The binder, a 65-residue helical minibinder, covers a surface of a bacterial TIGR00725 family protein where nonpolar side chains on helices lie beside loops bearing aromatic and charged residues.

Target sequence: MMKKLIGVIGGRDATPELEEIAYQVGRLIAKNSYGLVCGGRGGIMEAAARGCAEQGGLTVGILLGEDTSEANPYIQVAIPTGLGIARNLLVVRAAEGLIAIDGKFGTLSEIAFALQLEKPLVGIYTWDVEPTMPTAQSAEEAMQKLLSMIA

Starting binder: MTEEEKKLGKAFVRLVKVAKKKGAMDKFALEILKLAQGAEENPEKIPEYMEEMEQFADKIEKIAQ

Predicted starting complex, target first:
């Protein structure tokens, strides 16, 4: 049986409060029997990966470069791509649904692709570019909304 | 988030939407992503990147399917 993944997308430079939300999202991903997929870098990605790994969940990082050296310490399965920023589309495609937290233009790109690929997506204090995109203010609210969208 | 960043975000979402509509999203994915990367790395040039996104979306819109 193939392990299903929830994507966490967000920036490398988030506040401690947003990183705590990402950590709790990671824990909830594991508690709901999903693996986590992300870009494998720091900030939001690392906090979510830590939460997921500490809760016993699978963490997958899809990395920019040709080796695994950039993976944060909580990535268990590191996939180097050598594709640079183009790997952002792979993160979106690998996910059954995604939670976007804060973030800059890399996160914007993942949001934009997720919308066009019709992937379930919930935002937490992130880009306000699509009126119909669900939002949440806590990890629990975000997970509840996301799971209700995954059919 | 500045007003300039919000405008660029809307332009980027439109660009991806147009590319998907024309069946060109995968073909142009790297080029599209490099515009976002460029704007992030050069925030003083956001107006130029936004204009490039708009022009690219217009060119893609003209592609016959």
């Amino acid at each position: 049986m193939m392990k299903k993944l929830i994507g966490v997308i967000g920036g490398r430079d988030a506040t401690p409060e947003l990183e705590e939300i990402a950590y709790q999202v990671g824990r909830l991903i594991a508690k709901n029997s999903y693996g986590l997929v992300c870009g494998g870098r720091g900030g939001i990605m690392e906090a979510a990966a830590r939460g997921c790994a500490e809760q016993g969940g699978l963490t997958v990082g899809i990395l920019l470069g040709e080796d695994t050296s950039e993976a944060n310490p909580y990535i268990q399965v590191a996939i180097p791509t050598g594709l640079g920023i183009a790997r952002n589309l792979l993160v979106v495609r690998a996910a059954e649904g995604l939670i976007a937290i804060d973030g800059k233009f890399g996160t914007l790109s993942e949001i934009a692709f997720a919308l066009q690929l019709e992937k379930p997506l919930v935002g937490i204090y992130t880009w306000d570019v699509e009126p119909t995109m669900p939002t949440a203010q806590s990890a629990e609210e975000a997970m509840q909304k996301l799971l209700s969208m995954i059919a | 988030m500045t007003e300039e960043e919000k405008k660029l975000g809307k332009a980027f979402v439109r660009l991806v939407k147009v590319a998907k509509k024309k069946g060109a999203m995968d073909k142009f994915a790297l080029e599209i992503l490099k515009l976002a990367q460029g704007a992030e790395e050069n925030p003083e040039k956001i107006p130029e990147y936004m204009e490039e996104m708009e022009q690219f979306a217009d060119k893609i819109e003209k592609i016959a399917q």

Every structure and outcome here is computed, so rankings reflect a predicted interface and no laboratory measurement. Substitutions are always in the binder, and the residues they contact are the target's.

What happens on changing phenylalanine 12 to leucine and glutamate 40 to tryptophan? The phenylalanine packs against Leu108, Ser109 and Ala112, while the glutamate touches Phe105 and hydrogen-bonds to the backbone of Phe105 and Gly106. The design ranks far lower than the start. No reliable pose emerges, so contacts cannot explain the fall.

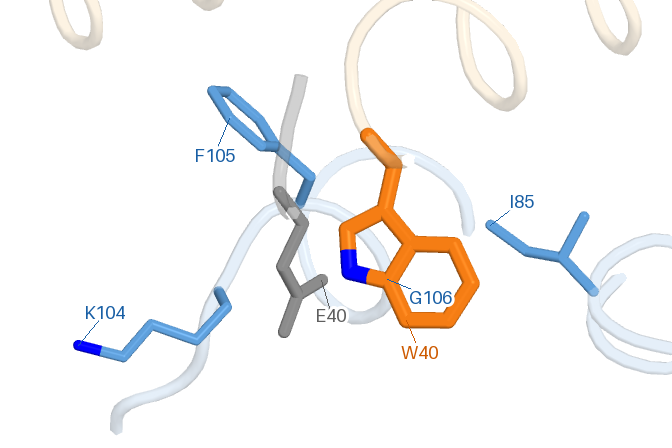
Glutamate 40 to tryptophan near Phe105 and Gly106, with the old side chain gray, the new one orange and target residues blue. In every panel, a dashed line is a polar contact in that particular model; the text follows the consensus of the predictions, so the two can differ.

How do lysine 10 to asparagine and lysine 20 to histidine fare? The first lysine grazes Val129, and the second rests on Gln116. This pair ranks lower. Asparagine still grazes Val129, and histidine adds a hydrogen bond to the Gln116 backbone, leaving the decline unexplained.

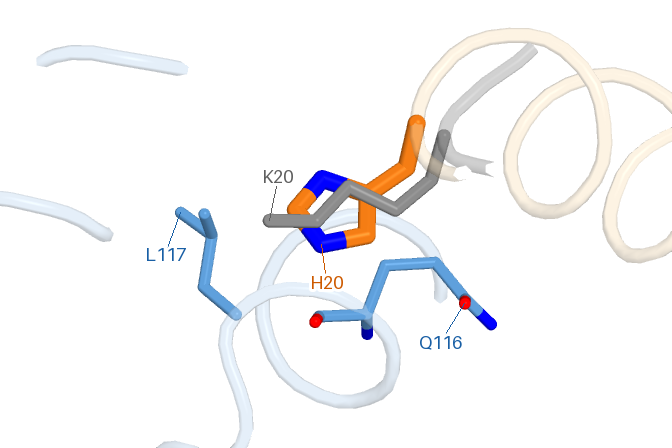
Lysine 20 to histidine beside Gln116 and Leu117.

What about lysine 17 to arginine with methionine 25 to proline? The lysine contacts Gln116, and the methionine reaches from a loop to Phe113 and Leu117. The result ranks far lower. Arginine lands on Pro131, and proline touches Gln116 and Leu117 but misses Phe113. Proline's rigid ring may reshape the loop and shift the binder.

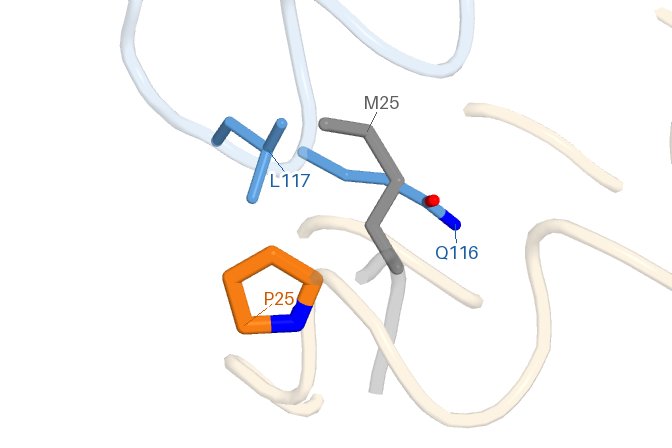
Methionine 25 to proline near Gln116 and Leu117, with the old binder overlaid on the new pose.

What follows from aspartate 26 to serine and lysine 34 to leucine? The aspartate forms a salt bridge with Arg93, while the lysine has no stable contact. The design ranks lower. Serine hydrogen-bonds to Arg93 and leucine brushes Ile85, probably a poor exchange for paired charges.

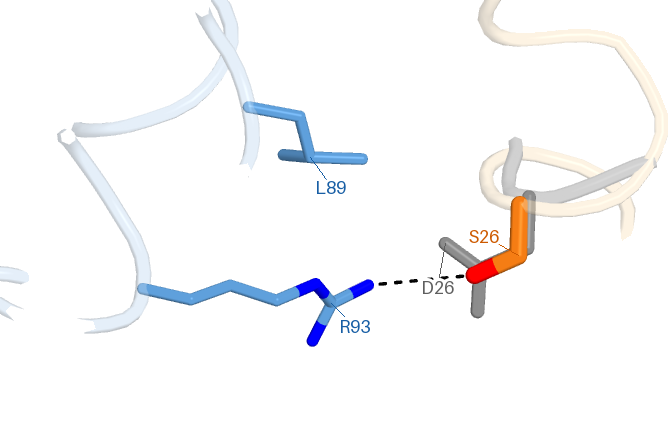
Aspartate 26 to serine near Leu89 and Arg93.

Where do glycine 9 to leucine and glutamate 40 to methionine lead? The glycine skims Leu108, Trp127 and Val129, and the glutamate meets Phe105 and Gly106. Together they rank far lower. Without a dependable pose, crowding by leucine and loss of the glutamate both remain guesses.

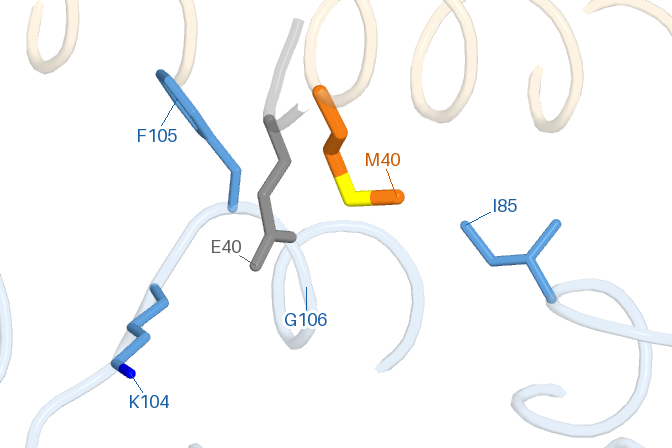
Glutamate 40 to methionine near Lys104, Phe105 and Gly106.

How about methionine 1 to isoleucine and alanine 36 to valine? The methionine lies on Trp127, and the alanine just reaches Phe105. The ranking hardly moves. Isoleucine keeps Trp127 and valine packs on Phe105, but the binder's Ala39 loses that ring and its Glu40 loses both backbone hydrogen bonds. Gains and losses may cancel.

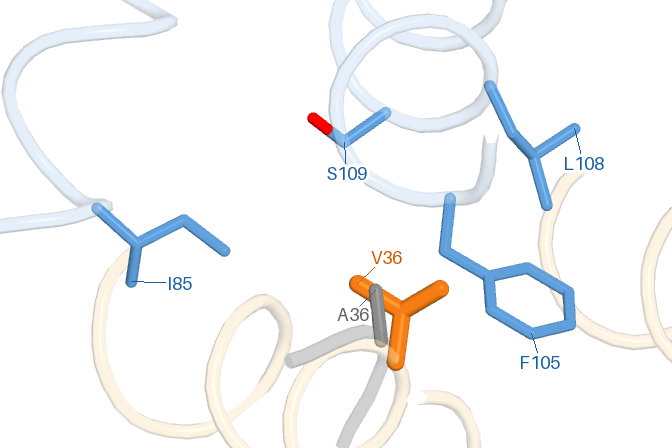
Alanine 36 to valine near Phe105, Leu108 and Ser109.

What comes of phenylalanine 12 to glutamine and glutamate 40 to glutamine? The ring covers Leu108, Ser109 and Ala112, and the acid sits at Phe105 and Gly106. This variant ranks far lower. The binder's Gln12 touches Leu108 and hydrogen-bonds to Ser109 but loses Ala112, while its Gln40 contacts Lys104 and Phe105, keeping one backbone bond. Lost aromatic packing or lost charge could be responsible.

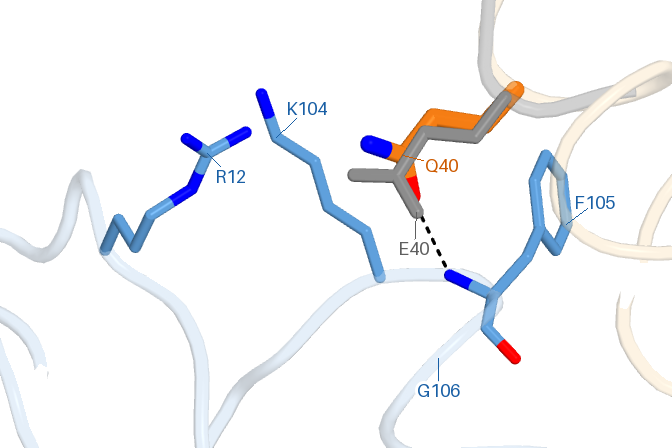
Glutamate 40 to glutamine near Lys104, Phe105 and Gly106.

What of glycine 9 to alanine with alanine 36 to leucine? The glycine only skims Leu108, Trp127 and Val129, and the alanine grazes Phe105. The pair ranks higher and becomes the running best. The new alanine packs on Leu108 and Trp127, and the leucine on Phe105, Leu108 and Ser109. Filling these gaps with nonpolar, helix-favoring residues apparently outweighs again losing the binder's Ala39 contact and Glu40 hydrogen bonds, though neither substitution is tested alone.

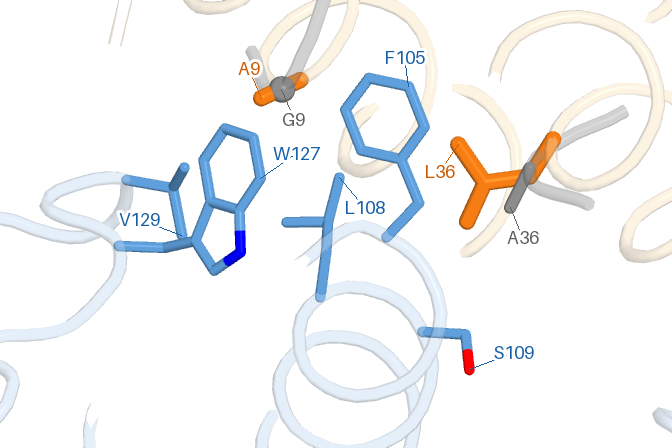
Glycine 9 to alanine and alanine 36 to leucine among Phe105, Leu108, Ser109 and Trp127.

How does that design respond to methionine 1 to arginine and lysine 17 to arginine? The old residues touch Trp127 and Gln116, respectively. It ranks higher, and both substitutions join the running best. The binder's Arg1 forms a salt bridge with Asp102, hydrogen-bonds to the Gly103 backbone and packs on Thr126 and Trp127, a ring its Glu5 now also touches. Its Arg17 stays on Gln116. The likelier contributor is position 1, where a long chain with a charged tip suits both the ring and the acid.

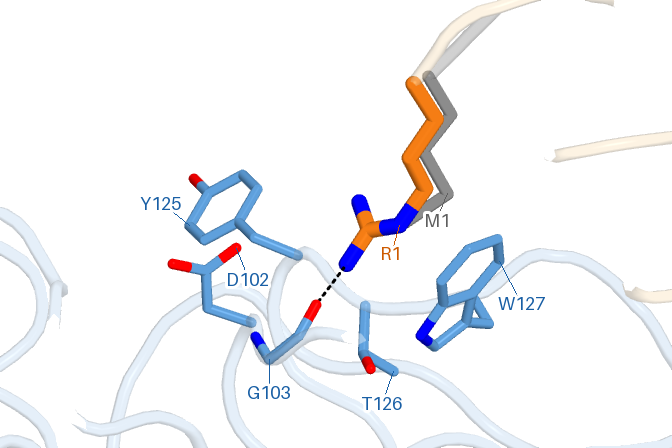
Methionine 1 to arginine near Asp102, Gly103, Thr126 and Trp127.

What about arginine 1 to isoleucine and leucine 33 to methionine? The arginine engages Asp102, Gly103, Thr126 and Trp127, and the leucine meets Ile85, Ala86 and Phe113. The design ranks lower than the running best. Isoleucine retains only Trp127, while methionine trades Ala86 for Asn88 and Ser109. Losing the arginine's polar contacts is a plausible cause, though methionine may contribute.

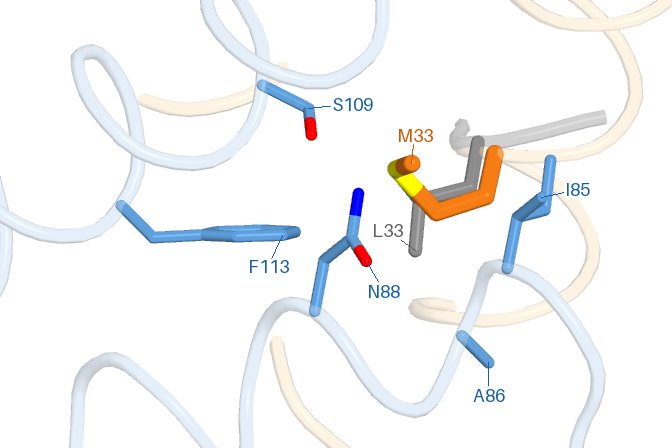
Leucine 33 to methionine among Ile85, Ala86, Asn88, Ser109 and Phe113.

How do leucine 8 to valine and methionine 25 to leucine compare? The original leucine touches Phe105, and the methionine spans Phe113 and Leu117. They rank about level with the running best. Valine keeps Phe105 and the new leucine keeps only Phe113, suggesting that shorter nonpolar chains suffice.

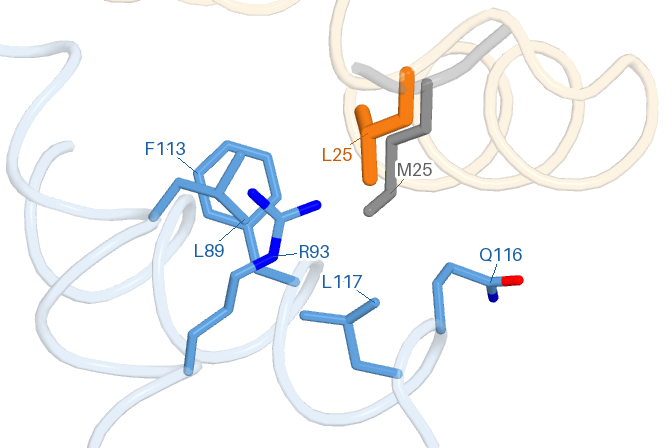
Methionine 25 to leucine near Phe113 and Leu117.

What happens with lysine 10 to tyrosine and alanine 29 to leucine? The lysine now lacks a steady contact, and the alanine brushes Leu89. The ranking is essentially unchanged. Tyrosine packs on Val129 and hydrogen-bonds to the Asp128 backbone, and leucine reaches Leu89 and Phe113. Why these additions bring no gain is unclear.

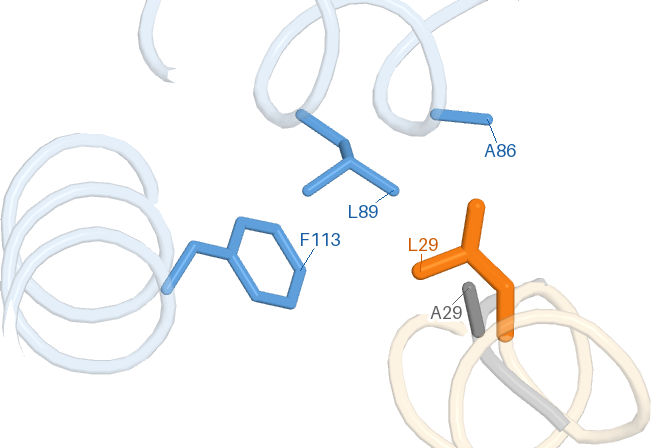
Alanine 29 to leucine near Leu89 and Phe113.

What if methionine 25 to leucine accompanies alanine 29 to leucine? The methionine contacts Phe113 and Leu117, and the alanine grazes Leu89. The design ranks much the same. Both leucines touch Phe113, and position 29 packs on Leu89, but position 25 loses Leu117. This patch seems to accept several nonpolar arrangements.

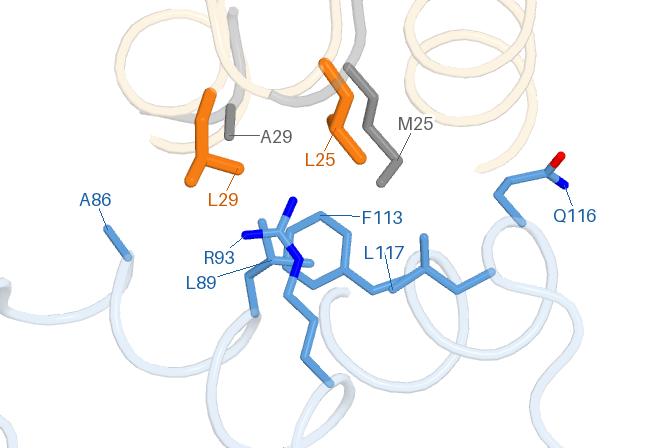
Methionine 25 to leucine and alanine 29 to leucine near Leu89, Phe113 and Leu117.

How does lysine 10 to tyrosine fare with alanine 64 to proline? Neither original residue has a lasting target contact. There is no real change in rank. Tyrosine again meets Asp128 and Val129, while proline, in the binder's tail, probably lies too far away to matter.

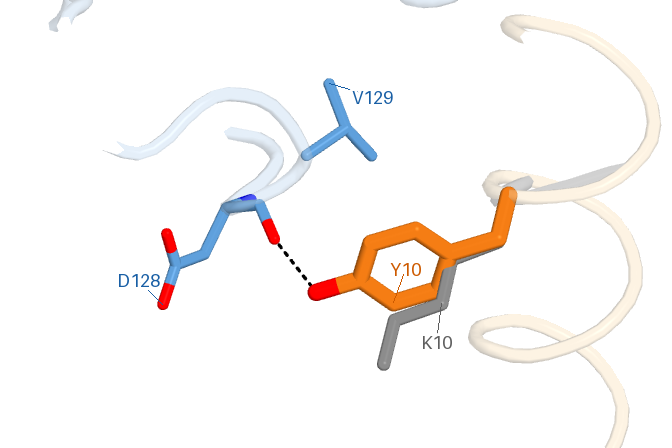
Lysine 10 to tyrosine beside Asp128 and Val129.

What of leucine 8 to valine with alanine 29 to leucine? The old residues rest on Phe105 and skim Leu89, respectively. This combination ranks alongside the running best. Valine holds Phe105 and leucine packs on Leu89 and Phe113, perhaps offset by the binder's Met25 losing Leu117.

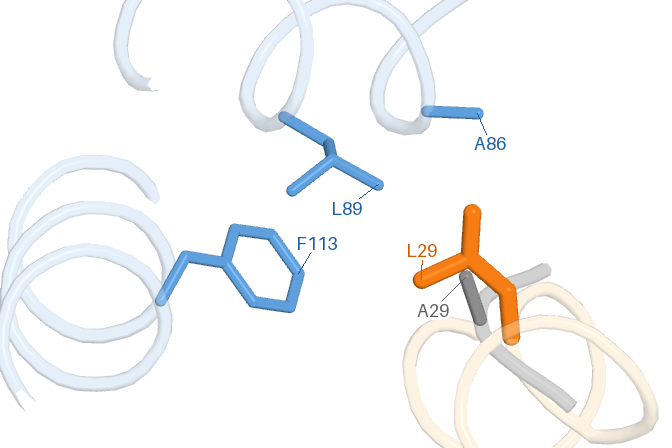
Alanine 29 to leucine among Ala86, Leu89 and Phe113.

Where do lysine 10 to tyrosine and glutamine 55 to alanine leave the design? Neither old side chain touches the target consistently. It ranks about the same. Alanine, on the third helix, stays clear of the target, and tyrosine's recurring contacts with Asp128 and Val129 appear to add little.

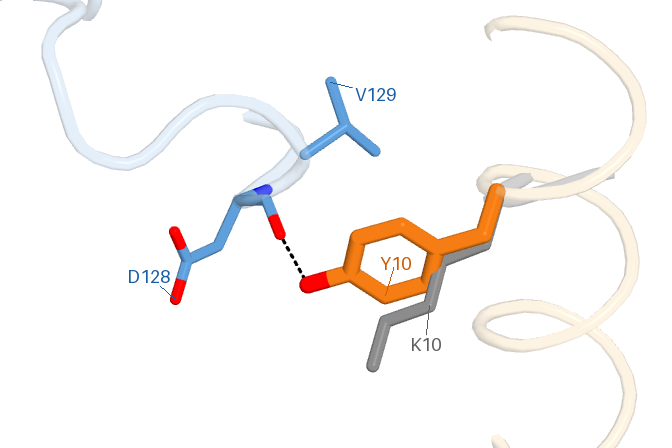
Lysine 10 to tyrosine near Asp128 and Val129.

What follows from arginine 17 to lysine and glutamate 52 to lysine? The arginine lies against Gln116, and the glutamate has no stable contact. The ranking holds steady. Lysine at 17 keeps Gln116 and position 52 stays out of contact, supporting the inference that position 1 drove the earlier gain from two arginines.

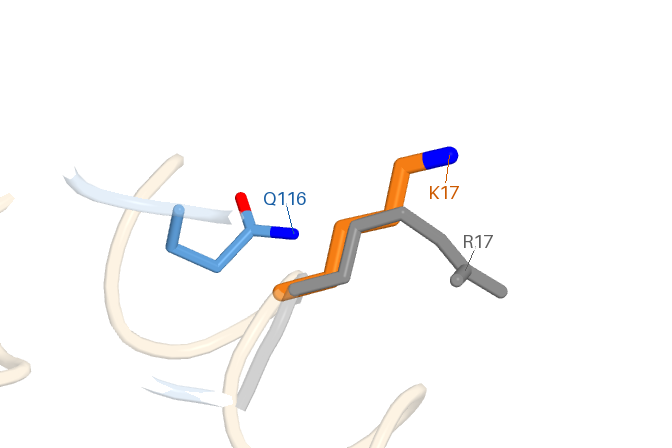
Arginine 17 to lysine beside Gln116.

How about arginine 17 to glutamine with glutamate 40 to isoleucine? The old residues pack on Gln116 and Phe105, respectively. The design ranks far lower. Both contacts survive, although the binder's Arg1 loses Thr126 and its Glu5 loses Trp127, which hardly explains so large a drop. Every trial replacing the binder's Glu40 falls steeply, suggesting that it matters, but each includes another substitution.

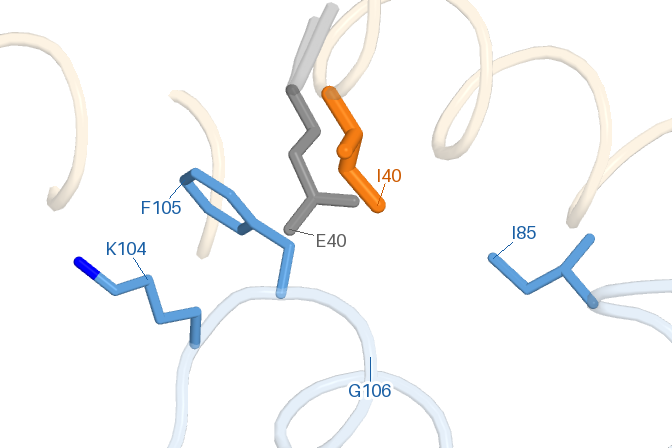
Glutamate 40 to isoleucine near Lys104, Phe105 and Gly106.

What comes of lysine 20 to serine and methionine 25 to leucine? The lysine touches Gln116, and the methionine Phe113 and Leu117. The pair ranks roughly even with the running best. Serine still meets Gln116 and leucine keeps Phe113, so the lysine's charge seems dispensable.

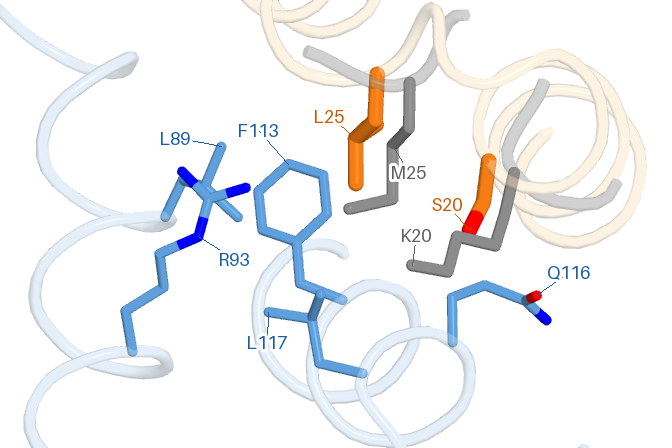
Methionine 25 to leucine and lysine 20 to serine near Phe113, Gln116 and Leu117.

The overall best ranks higher than the start and has a confidently predicted interface. It carries methionine 1 to arginine, glycine 9 to alanine, lysine 17 to arginine and alanine 36 to leucine.

Final binder: RTEEEKKLAKAFVRLVRVAKKKGAMDKFALEILKLLQGAEENPEKIPEYMEEMEQFADKIEKIAQ

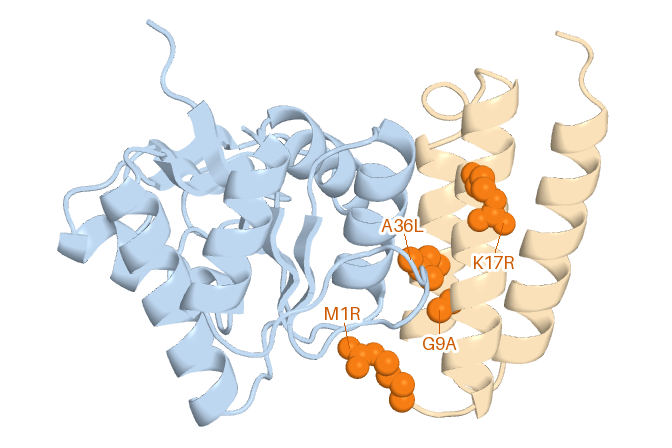
The whole final complex, with the target pale blue, the binder pale orange and side chains that differ from the start as orange spheres.

Against this target, the predictions favor a nonpolar core flanked by charge pairs. The binder's Ala9, Phe12 and Leu36 supply small, aromatic and aliphatic side chains around the target's Phe105, Leu108, Ser109 and Trp127. Its Val16, Leu33 and a methionine or leucine at 25 cover the target's Phe113. At the edges, the favored residues are arginine at binder position 1 for the target's Asp102, aspartate at 26 for its Arg93, and glutamate at 40 beside its Phe105. Lysine or arginine serves at binder position 17, and larger side chains at 10 and 29 bring no predicted gain.

With the caution that all substitutions come in pairs, the predictions argue against replacing the binder's Phe12 or Glu40, giving up either salt bridge, or placing leucine at 9 or proline at 25.